Student: How does a binder grip a site where exposed aromatic rings sit among polar asparagines and serines? It has to cover the rings without stranding groups that need hydrogen bonds. The target is BRASSINOSTEROID INSENSITIVE 1 from Oleaceae, and the binder is a 94-residue minibinder.

Target sequence: MQQILLNNKNFAGSIPPSLCNNSKLQTLQMDYNFINGNIPQEIGNHSDLESISVKYNLLIGSIPFGIFNMSYLRVLDFSANSLSRMLPENMCDNIQKLTEIYLSLNQLSGQIPSNIYKCRNLEGLSLSYNHFSGSIP

Starting binder: MVEGVSEDLERRFAERLREANPDVRSLADASDAEEAAVYRSLRAEVESDPALLRELFYILHRLDRFGWRPGRRSGPPDDPEAAELVRALDALLR

Modelled complex:
């Protein structure tokens, strides 16, 4: 199993785009650090990642829409950052293995995607404490 | 060590949790929504002080390893520092 487990290591700086060059990486955890900057767009090109967690950090900017095309992704946790902008309307079209998505405690905006019901394997979902408008479908 | 938990921040954590749920008597009584509310309140207090923010993240990391998930509580892992933190917070909530 290819894993990077760096929780609570007092890391700072940004997520390096070179992480996307590790084609065997399945699990990335960098929770409880001081990681800042944007999530690199290149992360969405990685086809083997199953679990990404970077909760309780200082991330800003938008979530790259390419993340929602990572067909093996099961867990996504970016809770407690400063992420903004919208989730894509087709969020659940190509991410059918997703079991957990936690994006709470950010600055996400717009409407919660109406196709969220297509994520039929979801066991955990949190979008609370954001700036979403409208109702949860 | 520098990554340790300060007694003051533990006290603030317990105070905010009781404000979010006046009936709480232990961490096992708290919900995910109450944990989020505590984080938002404490984060706003400490965001400009890197040392206090580090201590807040340390508390949250230890509670996460302990399995603090309301409604889906598992038994504590074999982590004596996490268990001691939970006992200290539970004592403050009583």
């Amino acid at each position: 199993m290819q894993q990077i487990l760096l929780n609570n290591k007092n890391f700072a700086g940004s997520i390096p785009p070179s992480l996307c060059n590790n084609s065997k990486l399945q699990t990335l955890q960098m929770d409880y650090n001081f990681i800042n900057g944007n999530i690199p767009q290149e992360i969405g090109n990685h086809s083997d990642l199953e679990s990404i967690s970077v909760k309780y950090n200082l991330l800003i900017g938008s979530i790259p829409f390419g993340i929602f095309n990572m067909s093996y992704l099961r867990v996504l946790d970016f809770s407690a950052n400063s992420l903004s902008r919208m989730l894509p309307e087709n969020m659940c079209d190509n991410i059918q293995k997703l079991t957990e998505i936690y994006l709470s405690l950010n600055q996400l905006s717009g409407q919660i995607p109406s196709n969220i019901y297509k994520c039929r394997n979801l066991e955990g979902l949190s979008l609370s404490y954001n700036h979403f408008s409208g109702s949860i479908p | 060590m520098v990554e340790g938990v300060s007694e003051d921040l533990e006290r603030r954590f317990a105070e905010r949790l009781r404000e979010a749920n006046p009936d709480v008597r232990s961490l096992a009584d708290a919900s995910d929504a109450e944990e989020a509310a505590v984080y938002r309140s404490l984060r706003a207090e400490v965001e400009s002080d890197p040392a206090l923010l580090r201590e807040l993240f340390y508390i949250l990391h230890r509670l996460d390893r302990f399995g603090w998930r309301p409604g889906r509580r598992s038994g504590p892992p074999d982590d004596p520092e996490a268990a001691e933190l939970v006992r200290a917070l539970d004592a403050l909530l009583r």

Tutor: The structures and binding changes here all come from computer prediction, with nothing measured at the bench. At the start, the binder's second helix lays A36, Y39 and R40 across target Y56, A80, L105 and Y129. Its third helix sets F57 among target Y32, N33, F34 and Y56, and pairs D64 with target K55. Each trial mutates the best binder so far, the parent sequence.

Student: What does A51E do?

Tutor: Computed binding goes up, and the mutation is kept. Neither alanine nor glutamate at this third-helix position has a steady contact with the target, so the contacts don't explain the gain.

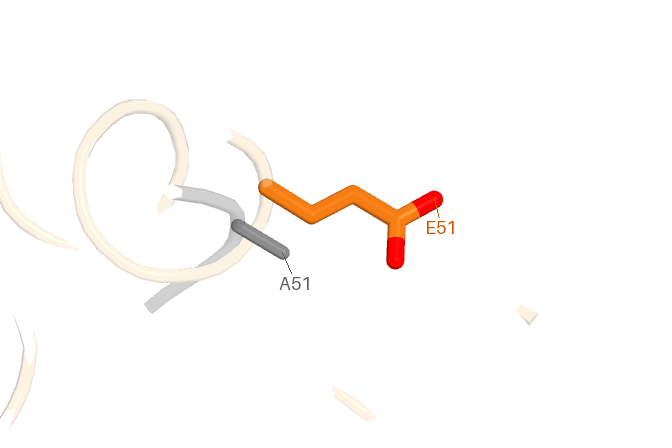
Binder mutation A51E, with the old side chain gray and the new one orange; target residues, blue in close-ups, are too distant to appear. Each close-up shows one of several predicted models, with close polar atoms joined by dashes; the description keeps to bonds found in a majority of the models.

Student: How about Y39W with F57W?

Tutor: That is a far poorer predicted binder, and the parent sequence stays. Binder Y39 rests against target Y56, A80 and L105, while binder F57 fills the aromatic cluster. With both enlarged, the binder cannot be placed reliably. Extra bulk may disrupt the fit, but this trial can't say at which position.

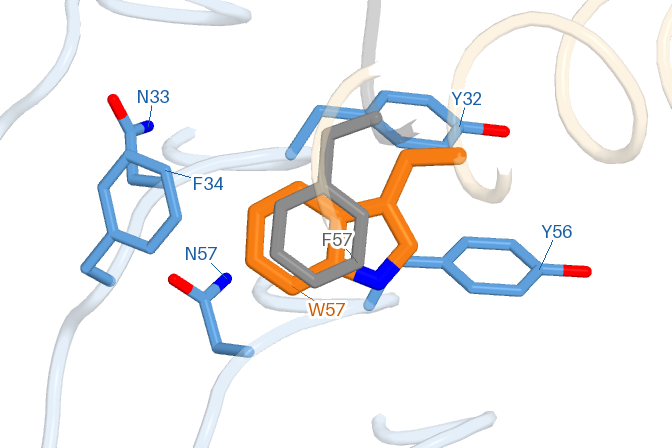
Binder mutation F57W beside target Y32, N33, F34, Y56 and N57.

Student: And A33W, F57E and D64W together?

Tutor: Computed binding drops sharply, so none is kept. In the parent sequence, A33 grazes target Y129, and D64 hydrogen-bonds to target Y32 as well as pairing with target K55. The variant has no dependable pose. Putting a charge among the rings and removing a salt bridge are both plausible costs.

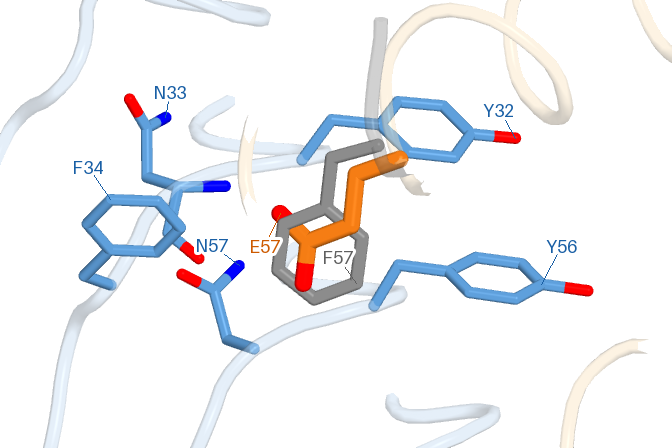
Binder mutation F57E, overlaid on the earlier pose, with target Y32, F34 and Y56.

Student: What happens with Y39W, P50K and F57L?

Tutor: Computed binding goes far down, and the set is discarded. Binder P50, on the third helix, only brushes target F34, whereas binder Y39 and F57 are well embedded. With no trustworthy pose, I can only suspect those two, since leucine lacks a flat aromatic face and tryptophan needs more room than tyrosine.

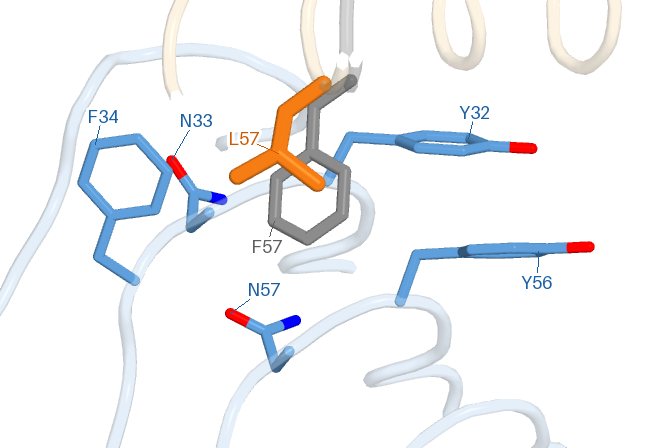
Binder mutation F57L, overlaid on the earlier pose, with target Y32, F34 and Y56.

Student: What about E10M and P50R?

Tutor: The pair makes a better predicted binder and joins the parent sequence. Binder position 10, on the first helix, has no steady target contact before or after. Binder R50 now lies against target F34, which proline hardly reaches. Arginine's long chain and flat, charged tip suit an aromatic face, so it is the likelier contributor, though it isn't tested alone.

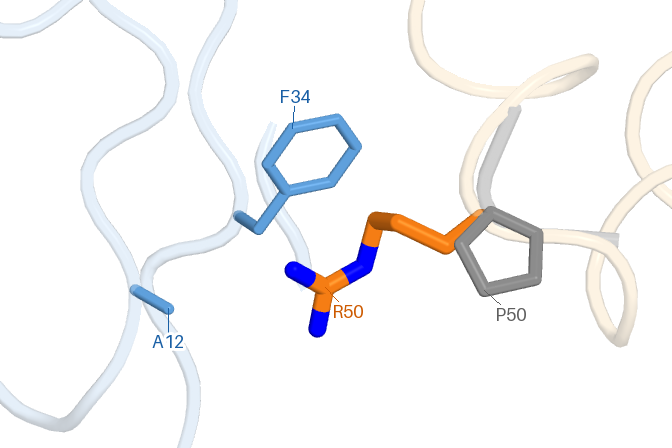
Binder mutation P50R with target A12 and F34.

Student: How do F57L and D64L fare?

Tutor: They give a much poorer predicted binder and are dropped. The mutations remove the ring from the target's aromatic cluster and the carboxylate that engages target Y32 and K55. No reliable pose remains, and either loss could be responsible.

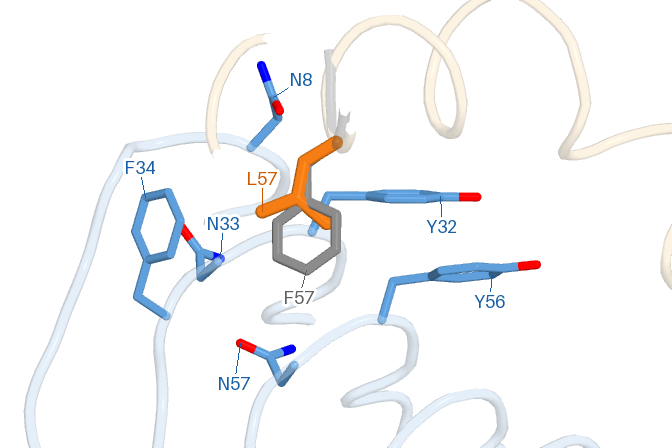
Binder mutation F57L, overlaid on the earlier pose, near target N8, Y32, F34 and Y56.

Student: What comes of F57W, Y58D and L60M?

Tutor: Computed binding rises, and all three third-helix mutations carry forward. Binder W57 keeps phenylalanine's partners, reaches target N57, and hydrogen-bonds to the backbone of target N33 and Y56. Binder D58 skims target N8, as the tyrosine does, and M60 keeps leucine's contact with target Y56 but not Y32.

Elsewhere, binder R40 and R43 gain hydrogen bonds to the target backbone at Y129 and A80, respectively. Binder L53 meets target L58, while binder R54 loses its packing against target N10.

Tryptophan offers both a broad ring and a hydrogen-bond donor, which plausibly suits this mixed surface, although the credit can't be divided. Its fit here also points suspicion at Y39W in the earlier double-tryptophan trial.

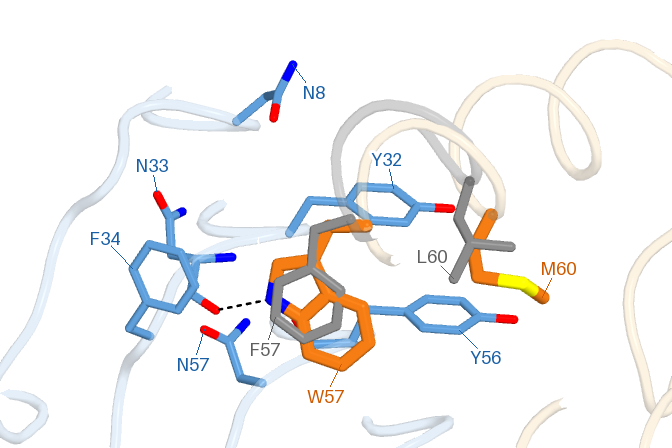
Binder mutations F57W and L60M with target Y32, N33, F34, Y56 and N57.

Student: And A36Y with M60Y?

Tutor: Computed binding goes down, so the parent sequence stands. Binder A36 simply touches target Y129, while Y36 adds packing on target H131 and hydrogen bonds to it and the target N106 backbone. Binder position 60 trades target Y56 for L105. The pose shifts: binder E35 engages target Y129, but binder A33 loses its backbone hydrogen bond there, and binder Y39 leaves target Y56 and A80. The larger rings seem to win new contacts at the expense of better ones.

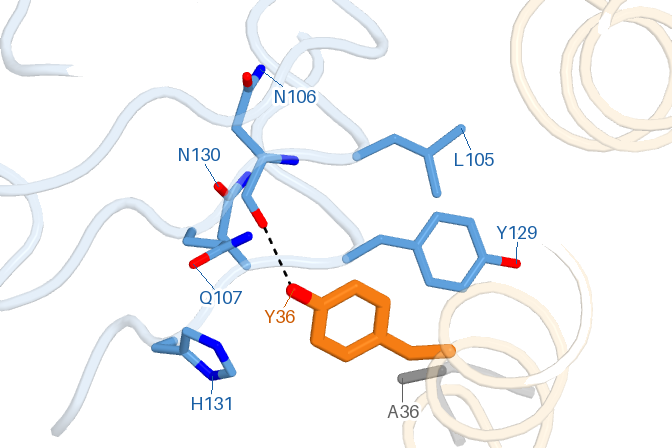
Binder mutation A36Y, with the old binder overlaid on the new pose, near target N106, Y129 and H131.

Student: What does H61D do alone?

Tutor: Computed binding is about unchanged, and histidine stays. Like histidine, aspartate at this third-helix position sits against target Y32. It adds a hydrogen bond to target N8, but binder W57 loses packing against target F34 and N57, so gain and loss may cancel.

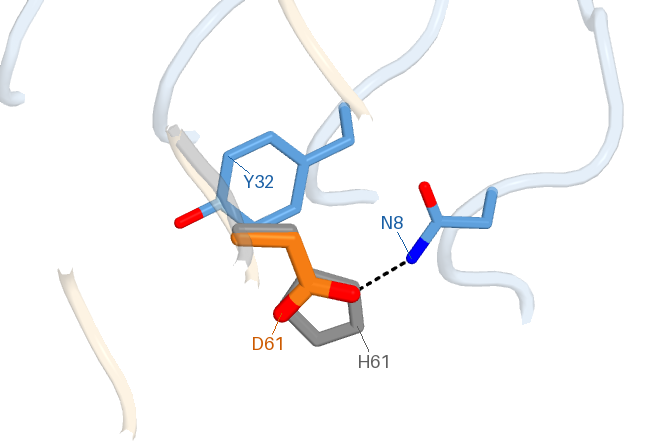
Binder mutation H61D with target N8 and Y32.

Student: How about Y39F and E47K?

Tutor: This is a poorer predicted binder, and neither is adopted. Binder F39 retains tyrosine's contacts with target Y56, A80 and L105. Further along the second helix, K47 loses glutamate's faint touch on target L58, and binder R43 loses a hydrogen bond to the target N57 backbone. The missing hydroxyl could matter, or the new positive charge could disturb the nearby arginine.

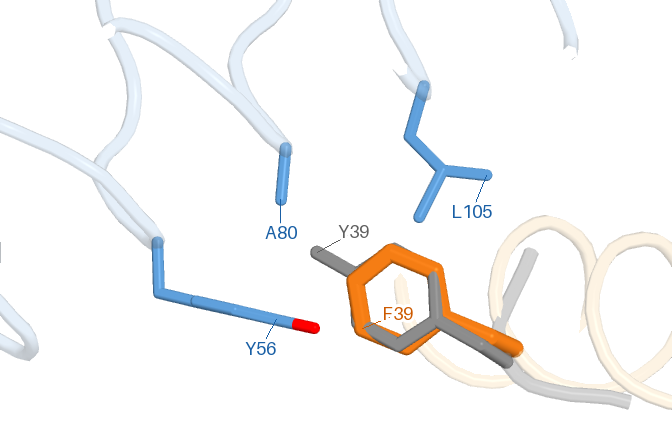
Binder mutation Y39F with target Y56, A80 and L105.

Student: What follows from R43F and R54S?

Tutor: A steep fall in computed binding, so both arginines stay. In the parent sequence, R43 hydrogen-bonds to the backbone of target N57 and A80. Binder R54 bonds to target N8, N10 and the Y32 backbone, and leans on target F34. Phenylalanine's ring cannot donate such bonds and serine is much shorter, which may be why no convincing pose emerges.

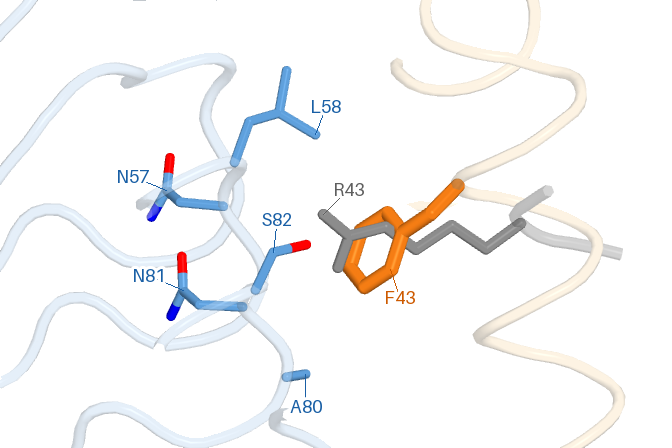
Binder mutation R43F with target N57, L58, A80, N81 and S82.

Student: And D32H with R69Y?

Tutor: Computed binding holds roughly level, and the parent sequence is retained. Binder position 32, on the second helix, bonds to target Y129 through its own backbone, which histidine does too. In a binder loop, R69Y removes a positive charge near target K55, but tyrosine finds no steady partner. That apparent repulsion may cost little.

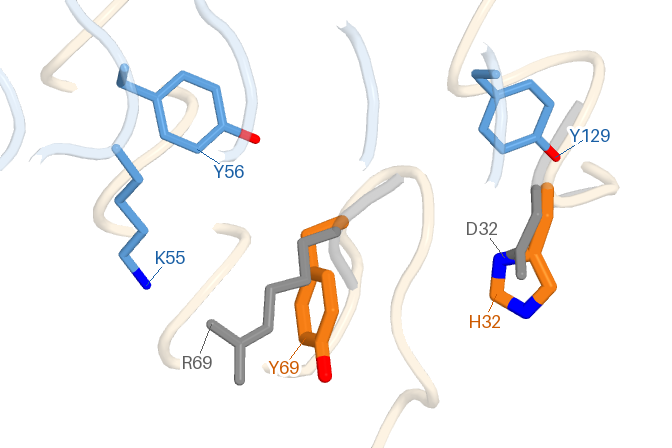
Binder mutations R69Y and D32H with target K55, Y56 and Y129.

Student: What about H61M?

Tutor: It is a far poorer predicted binder and is rejected. Methionine keeps the contact with target Y32 and adds target N8, yet binder Y39 loses its packing on target A80, and binder R40 on target Y129. Since aspartate is tolerated, this position may prefer a polar side chain, though the local contacts don't explain so large a drop.

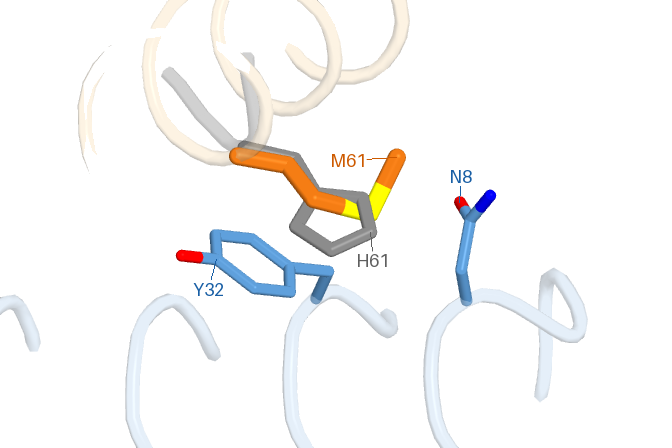
Binder mutation H61M with target N8 and Y32.

Student: How do D32V, Y39F and R72M turn out?

Tutor: Computed binding falls a long way, and none carries forward. All three positions lose their target partners: Y129 for binder position 32, the Y56, A80 and L105 patch for 39, and Y102 for loop position 72. Binder R40 also slips off target L105, and binder W57 off target N33. Since F39 keeps its packing in the trial with E47K, the missing hydroxyl alone probably doesn't explain this.

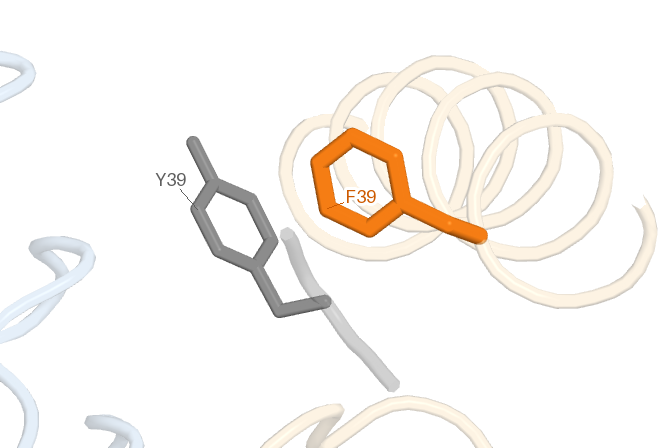
Binder mutation Y39F, with the old binder overlaid on the new pose and no target residue near enough to draw.

Student: What do D32N and R43K do?

Tutor: They make a much poorer predicted binder, leaving the parent sequence in place. Binder N32 only grazes target Y129, without the backbone hydrogen bond. Binder K43 brushes target L58 and S82 instead of bonding to the target backbone at N57 and A80. As the pose shifts, binder W57 gains target L58, but binder Y39 and R40 lose packing. Lysine preserves the charge, so arginine's reach and multiple donors may be what counts, though D32N could share the blame.

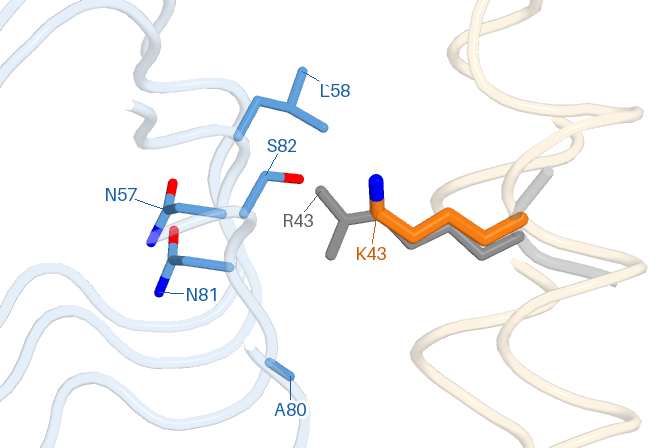
Binder mutation R43K with target N57, L58, A80, N81 and S82.

Student: And E35I with H61E?

Tutor: Computed binding goes up, and both are kept. Binder position 35, on the second helix, has no steady target contact either way. Binder E61 rests against target Y32 as histidine does, and binder loop residue P70 gains contact with target Y129. Glutamate fits a polar preference at position 61, but the contacts don't reveal which mutation helps.

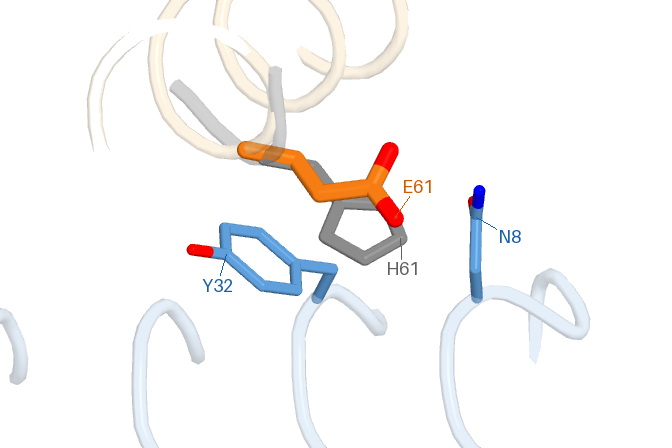
Binder mutation H61E with target N8 and Y32.

Student: Which design is best overall?

Tutor: That one, a far better predicted binder than the start, with a confidently modelled interface. It carries E10M, E35I, P50R, A51E, F57W, Y58D, L60M and H61E.

Final sequence: MVEGVSEDLMRRFAERLREANPDVRSLADASDAEIAAVYRSLRAEVESDRELLRELWDIMERLDRFGWRPGRRSGPPDDPEAAELVRALDALLR

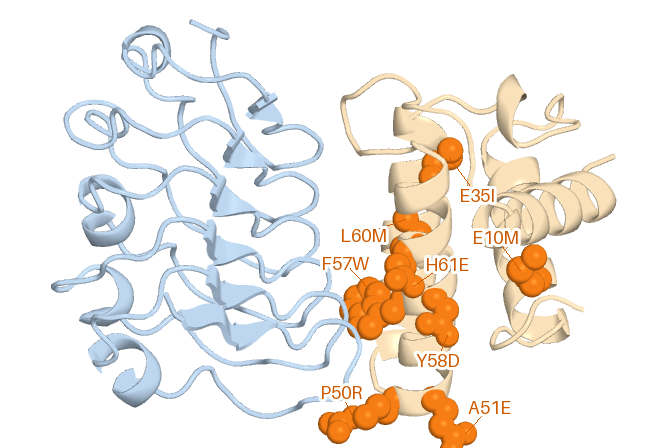
The final complex, with the target pale blue, the binder pale orange, and side chains that differ from the start as orange spheres.

Student: So what does this target want from a binder?

Tutor: The predictions favor aromatic packing surrounded by hydrogen bonds, many to the target's backbone. Binder position 57 suits a large ring, with tryptophan both packing among target Y32, F34 and Y56 and bonding to the backbone. Tyrosine is favored at binder position 39, against target Y56, A80 and L105.

Around these, the best model uses binder arginines 40, 43 and 54 for hydrogen bonds, binder R50 and L53 to cover target F34, and binder M60 on target Y56. It keeps small side chains at binder positions 33 and 36 beside target Y129, a polar one at 61, and an acid at 64 facing target K55.

The predictions argue against methionine at binder position 61. Less certainly, because those mutations come in groups, they also disfavor losing the ring at 57, replacing Y39, R43, R54 or D64 on the binder, and crowding its positions 36 and 60 with tyrosines.